A phenylalanine on a loop of the target, a DUF1858 domain-containing protein from Clostridia, sits at the centre of the site this nanobody covers. Every structure and outcome here is computed, and none is measured.

Target: MLIQSNMTLLSIVGEYPQTESVFREYDDVVGDCLLCKNLFDTVEFVSKEYPIDEEDLLCKLNEAVEKDVPQDF

Starting nanobody: QVQLVESGGGLVQAGDSLRLSCAASGRGLSDIESGWFRQAPGKERERVASINDANGRIDYADSVKGRFTISRDNAKRTLYLQMNTLKPEDTAVYYCAAARSIYSVYWGQGTQVTVSS

This is the structural model for those sequences.
Amino acid sequence: MLIQSNMTLLSIVGEYPQTESVFREYDDVVGDCLLCKNLFDTVEFVSKEYPIDEEDLLCKLNEAVEKDVPQDF
Amino acid sequence: QVQLVESGGGLVQAGDSLRLSCAASGRGLSDIESGWFRQAPGKERERVASINDANGRIDYADSVKGRFTISRDNAKRTLYLQMNTLKPEDTAVYYCAAARSIYSVYWGQGTQVTVSS
């Protein structure tokens, strides 16, 4: 997987801009803007801080990135 | 704009302590996320420690918990990283960073920390 649980939300969105929409799906669960207040927090940290399933979030993030990556030969 | 300048890096021996400073010009560090990142040769940049001003949360990478302490002095517009019990694997360029949004991210130039065994 390209996205790991120890990466910050900022580094993920900065490297893979398509992941912004994935994070915004969680704003209702957080009750706020996740990307406004958790930029230096890791996926692991926000998954513990909020009612977010870490594996589900990682899956959605990597799915968004992998759809845009060409397959190997 | 915010300009960030790191200082305090250097060459030390394993077990030593260093304190890094990050001076902010312009607006300063209030009401933003700020923190320290590091990048060792051939490795990706990693978050070391951060302060989230909105809720006062401080977080550390597992590799530095119990050894490093982040702090901030808003009156001096300065972010600090106290690094105790340094290990050779802490060798890296350390960057101060601040962000107001994904569109407003500021980085310092970096300060080298080298820990010899």
């Amino acid at each position: 997987m390209l996205i790991q649980s120890n990466m910050t939300l900022l580094s993920i969105v900065g490297e893979y801009p398509q992941t912004e929409s994935v994070f915004r799906e969680y704003d209702d669960v957080v009750g706020d803007c996740l990307l406004c207040k958790n930029l230096f927090d890791t996926v692991e940290f926000v998954s513990k801080e909020y009612p977010i399933d870490e594996e589900d979030l990682l899956c959605k993030l990597n799915e968004a990135v992998e759809k845009d990556v060409p397959q190997d030969f | 704009q915010v300009q960030l300048v790191e200082s305090g890096g250097g060459l030390v021996q394993a077990g030593d302590s260093l304190r890094l400073s990050c001076a902010a010009s312009g607006r300063g560090l209030s009401d933003i996320e700020s923190g320290w990142f590091r990048q060792a040769p051939g490795k990706e940049r990693e978050r070391v420690a951060s302060i989230n001003d909105a809720n006062g949360r401080i977080d550390y990478a597992d590799s530095v918990k119990g050894r490093f302490t982040i702090s901030r002095d808003n009156a001096k517009r300065t972010l600090y990283l106290q690094m105790n019990t340094l290990k050779p694997e802490d060798t890296a360029v350390y960057y101060c960073a601040a962000a107001r949004s994904i569109y407003s991210v500021y980085w310092g130039q970096g300060t080298q920390v080298t820990v010899s065994s």

Numbering is sequential along each chain, not an antibody scheme. That phenylalanine, target Phe40, starts out surrounded by binder Glu33, Phe37, Ser50, Ala97 and Ala99.

Step 1 changes Glu33 to Gln in CDR1 and Ser50 to Lys in CDR2. As I read the prediction, this is a gain for binding. Gln33 keeps the glutamate's hydrogen bonds to the target backbone from Asn38 to Phe40, adds target Cys36, and removes a negative charge near target Asp41. Lys50 stays against target Phe40 and takes over the Asp41 salt bridge from binder Arg57. Relief of repulsion plausibly helps, though neither substitution is tested alone. Both enter the working design.

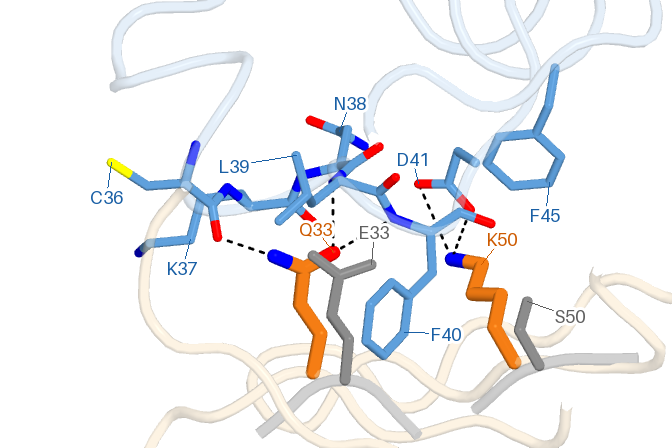
Glu33 to Gln and Ser50 to Lys, with old side chains gray, new ones orange, and target Cys36 through Asp41 and Phe45 blue. These views use one predicted model apiece and draw its polar contacts as dashes; some don't hold up in repeat predictions, and the text doesn't count them.

Step 2 changes Gly35 to Leu, Ile58 to Val and Val105 to Ile, one in each CDR. The variant is expected to bind far less well than the working design. The original residues only graze the target, at Phe40, Phe45 and Leu10/Leu39 respectively, and the new complex cannot be placed reliably. Leucine may crowd target Phe40 where glycine leaves room.

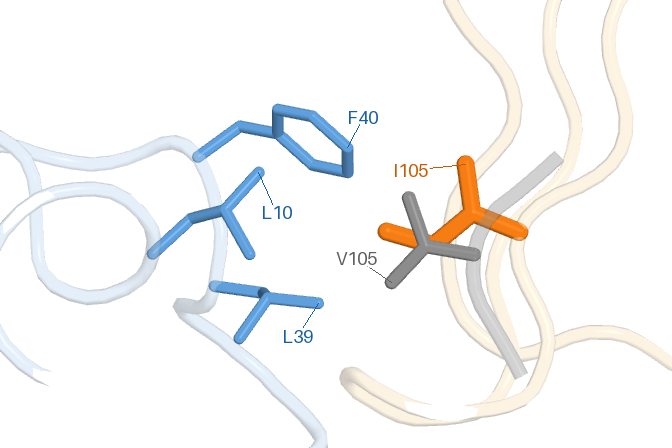
Val105 to Ile, with target Leu10, Leu39 and Phe40.

Step 3 takes Gln33 to Ile, Gly35 to Ile and Lys50 to Val. Predicted affinity decreases sharply against the working design. No dependable binding geometry emerges. These hydrocarbon side chains cannot reproduce the hydrogen bonds from Gln33 to the target backbone or the salt bridge from Lys50 to target Asp41, and binder position 35 again gains bulk.

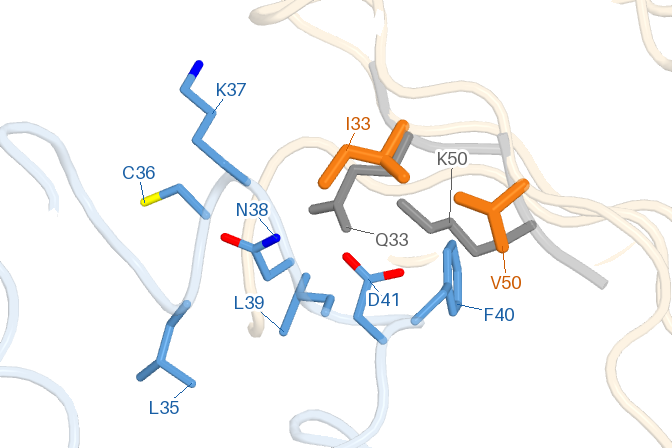
Gln33 to Ile and Lys50 to Val, with target Leu35 through Asp41.

Step 4 changes Arg57 to Val in CDR2 and Ile102 to Val in CDR3. In modelled binding, this improves on the working design. Arg57 pairs with target Glu49, whereas Val57 lies against target Phe45. Val102 keeps target Leu39 and trades Glu20 and Leu35 for Val13. Compact nonpolar side chains seem to suit these hydrophobic patches, and both are carried forward.

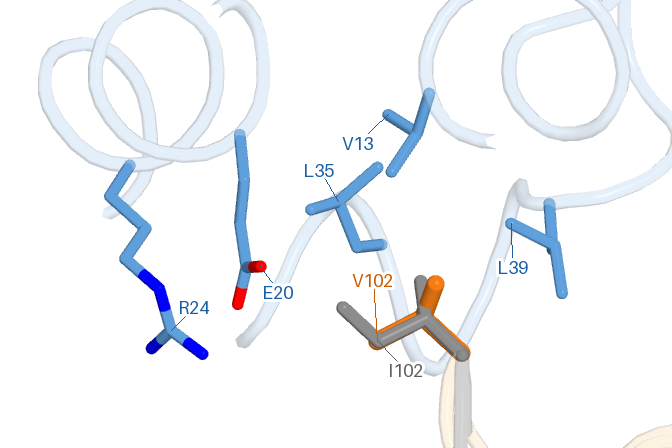
Ile102 to Val, with target Val13, Glu20, Leu35 and Leu39.

Step 5 changes Gly35 to Asn and, in CDR3, Ala97 to Gln. Computed affinity turns out much lower. Both small residues border target Phe40, and with their replacements the binder finds no convincing placement. Larger polar groups probably intrude on the space the ring needs.

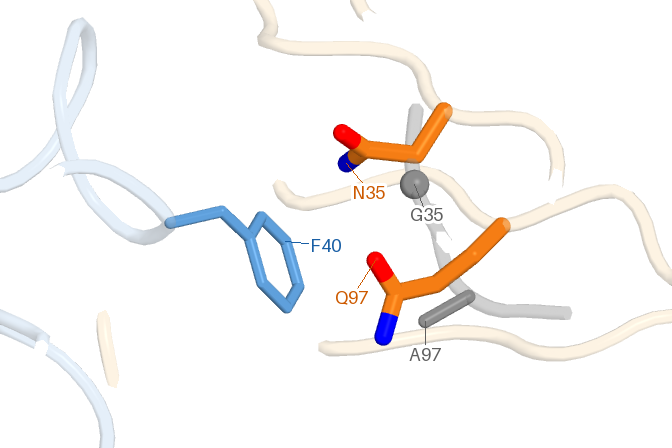
Ala97 to Gln and Gly35 to Asn, with target Phe40.

Step 6 takes Ser34 to Thr, Ala97 to Val and Tyr103 to Glu. I see this as a predicted loss for binding. Thr34 and Val97 meet target Phe40 much as before. In CDR3, the hydrogen bond from Tyr103 to target Glu20 gives way to a like-charge encounter, which a new salt bridge to target Arg24 may not repay. Binder Val102 also loses target Val13 and Leu39.

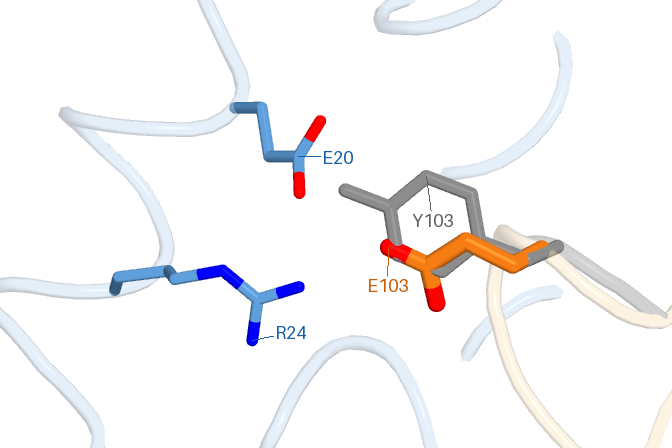
Tyr103 to Glu, with target Glu20 and Arg24.

Step 7 changes Lys50 to Ser, Ala99 to Ser and Ser101 to Asp. Given these, the variant is expected to surpass the working design in binding. Ser50 and Ser99 both touch target Phe40, and CDR3's Asp101 rests on target Cys36, which serine only brushed. The Lys50 salt bridge disappears, but binder Asn52 moves its hydrogen bond from the target Lys37 backbone to Asp41, while binder Asp53 pairs backbones with Lys37. A neutral partner apparently suffices for target Asp41. All three substitutions are kept.

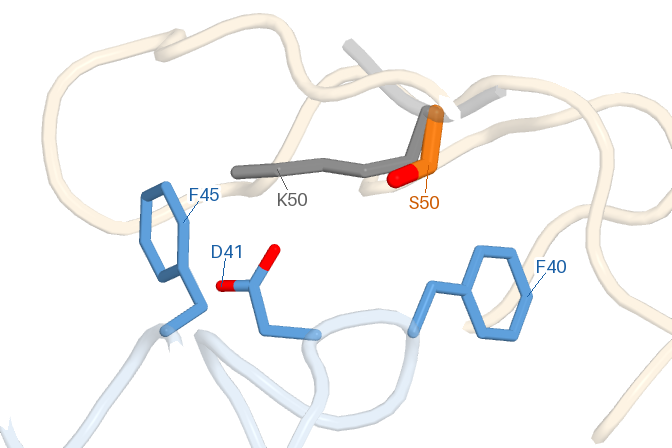
Lys50 to Ser, with target Phe40, Asp41 and Phe45.

Step 8 changes Leu29 to Ser, Asp53 to Leu and Tyr103 to Arg. Relative to the working design, modelled affinity decreases. CDR1 position 29 stays off the target. In CDR2, Leu53 gives up the aspartate's salt bridge and backbone bond to target Lys37. Arg103 pairs with target Glu20 but approaches the positive Arg24, so either charge at this position meets a like-charged neighbour.

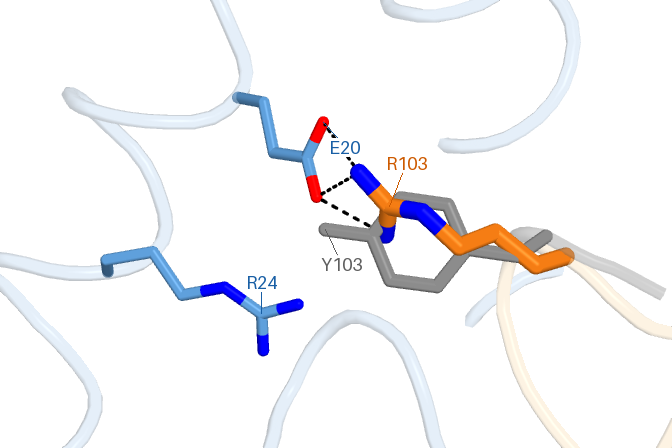
Tyr103 to Arg, with target Glu20 and Arg24.

Step 9 pairs Ile32 to Val, in CDR1, with Tyr103 to Arg. In predicted binding, this is a large setback from the working design. Neither side chain at position 32 holds a lasting contact. Arginine again replaces the tyrosine's hydrogen bond and packing at target Glu20 with a salt bridge, and repulsion from target Arg24 may outweigh it.

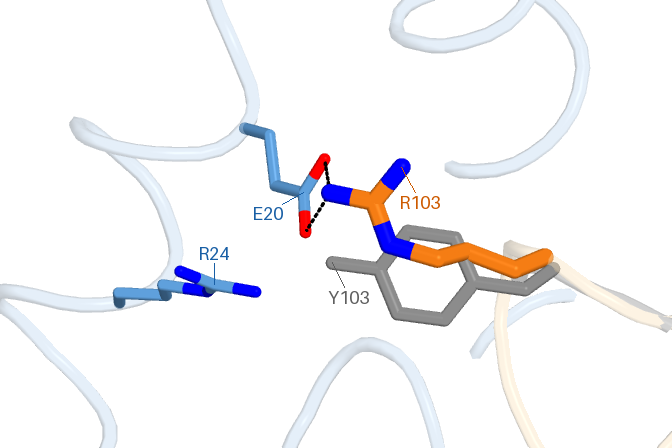
Tyr103 to Arg, shown beside target Glu20 and Arg24.

Step 10 combines Ile32 to Val with Arg100 to Lys in CDR3. Predicted affinity comes out far lower. Val32 stays clear of the target, and Lys100 skims target Cys36 just as arginine does. The contacts do not explain the drop.

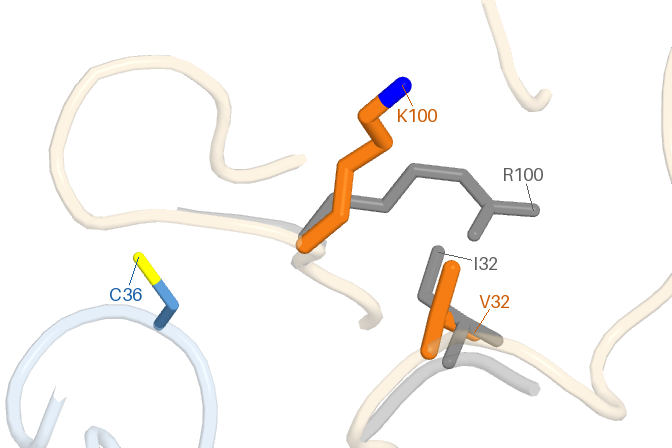
Arg100 to Lys and Ile32 to Val, with target Cys36.

Step 11 changes Asp31 to Leu, Ile32 to Val and Ser34 to Met, all in CDR1. To my eye, this is a large loss for modelled binding. Leu31 remains outside the interface, Val32 reaches target Lys37, and Met34 still only grazes target Phe40. Binder Gln33 shifts from target Cys36 and Leu39 toward Asn38, Phe40 and Asp41, and binder Asn52 loses its Asp41 hydrogen bond. The cost may be indirect, through a reshaped loop.

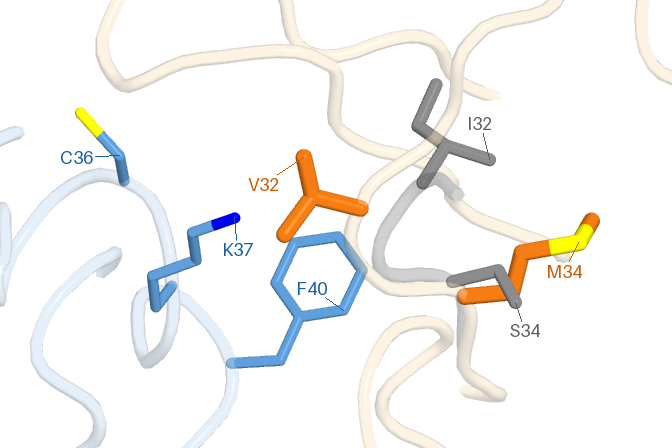
Ile32 to Val and Ser34 to Met, with target Cys36, Lys37 and Phe40.

Step 12 takes Leu29 to Ser, Ile32 to Val and Ser34 to Met. The variant is expected to fall short of the working design in binding. None of the three gains a contact, while binder Gln33 again slips from target Cys36 and Leu39, and binder Asn52 loses its bond to target Asp41. This too suggests that CDR1 helps position the contacting residues.

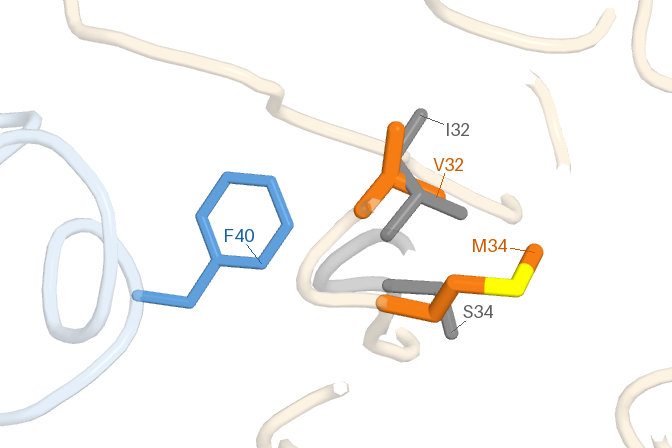
Ser34 to Met and Ile32 to Val, with target Phe40.

Step 13 changes Ile32 to Val and Ile58 to Thr. Computed affinity decreases from that of the working design. Thr58 picks up only a glancing contact with target Phe45, and binder Gln33 and Asn52 rearrange as in step 12. Val32 recurs in these losses, but always alongside other substitutions.

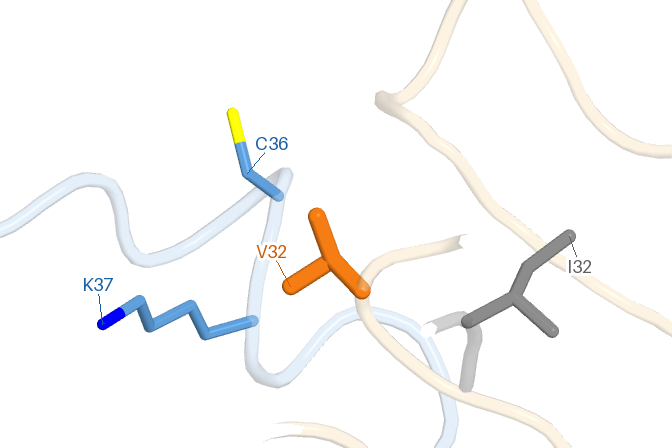
Ile32 to Val, with target Cys36 and Lys37.

Step 14 combines Leu29 to Ser, Ser34 to Met and Tyr103 to Arg. For predicted binding, this is a long way back from the working design. The CDR1 substitutions add no contact, and Arg103 again sits between target Glu20 and Arg24. Binder Ser50 replaces Asn52 as the partner of target Asp41, and binder Asp53 loses its backbone bond to target Lys37.

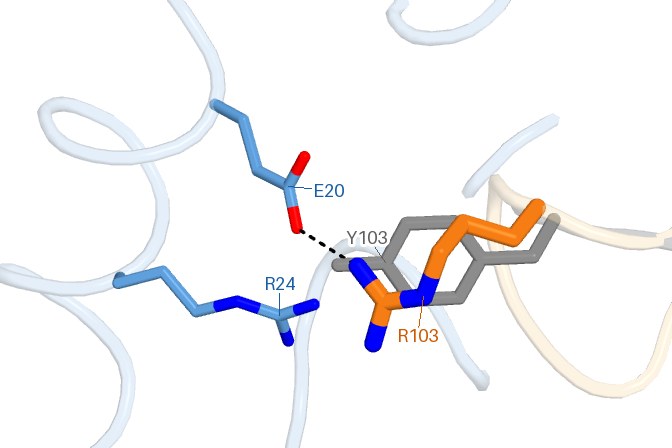
Tyr103 to Arg, near target Glu20 and Arg24.

Step 15 changes Asp59 to Gly, Ser99 to His and Asp101 to Leu. Modelled affinity turns out much lower. Gly59 in CDR2 lets go of target Phe45, and Leu101 of target Cys36. His99 reaches target Leu39 as well as Phe40, but its bulk may displace that loop, since binder Gln33 shifts and Asn52 loses its bond to target Asp41.

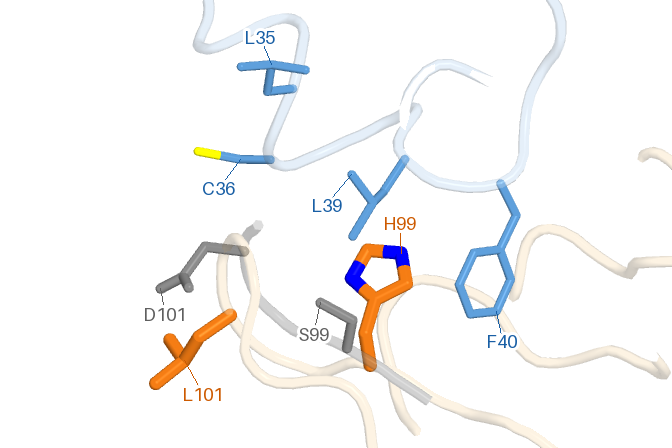
Ser99 to His and Asp101 to Leu, with target Leu35, Cys36, Leu39 and Phe40.

Step 16 changes Ser50 to Thr and Asn52 to Leu in CDR2. I read this as a heavy predicted loss for binding. Thr50 stays against target Phe40, but leucine cannot hydrogen bond to target Asp41 and leans on Lys37 instead. Binder Asp53 loses its backbone pairing with that lysine, perhaps as a consequence.

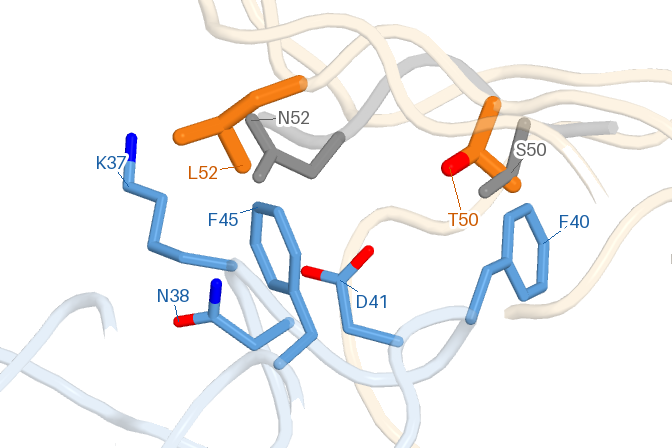
Asn52 to Leu and Ser50 to Thr, with target Lys37, Phe40 and Asp41.

Step 17 pairs Ser34 to Phe with Asn52 to Leu. The variant is expected to trail the working design in binding. Despite its size, Phe34 hardly meets target Phe40. Leu52 again exchanges target Asp41 for Lys37, and the backbone bond from binder Asp53 goes, suggesting that position 52 needs a polar side chain.

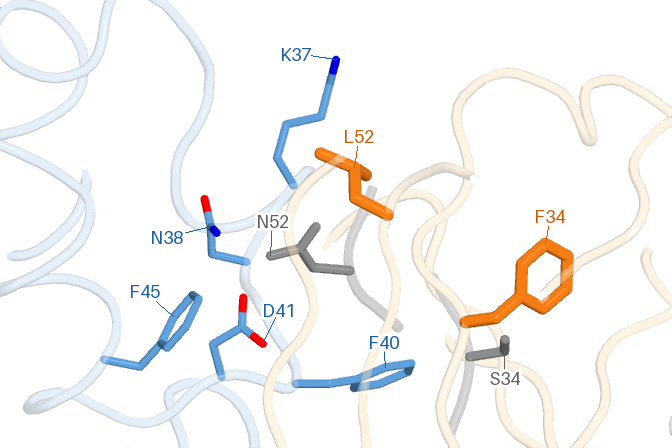
Asn52 to Leu and Ser34 to Phe, with target Lys37, Phe40 and Asp41.

The best design is the one from step 7, which differs from the start by Gln33, Val57, Ser99, Asp101 and Val102. It is predicted to bind far better than the starting nanobody, with moderate confidence in the interface.

Final nanobody: QVQLVESGGGLVQAGDSLRLSCAASGRGLSDIQSGWFRQAPGKERERVASINDANGVIDYADSVKGRFTISRDNAKRTLYLQMNTLKPEDTAVYYCAASRDVYSVYWGQGTQVTVSS

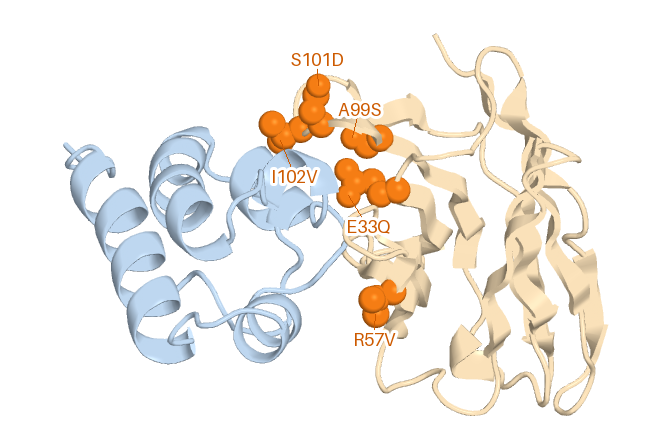
The final complex, with the target pale blue, the binder pale orange and side chains that differ from the start as orange spheres.

Because substitutions come in groups, preferences at single positions are inferences. The predictions favor small binder residues at 35, 50, 97 and 99 around target Phe40, backed by framework Phe37 and Arg47. Along that target loop they favor polar binder partners: Gln33 for the backbone, Asn52 for Asp41 and Asp53 for Lys37, with binder Asp101 against nearby Cys36. On the flanks they favor binder Val57 and Asp59 on target Phe45, binder Val102 among target Val13, Leu35 and Leu39, and a neutral Tyr103 bonding to target Glu20. They disfavor bulk at binder positions 35 and 97, hydrocarbon in place of the polar partners, either charge at 103, and even mild changes to the CDR1 residues flanking Gln33.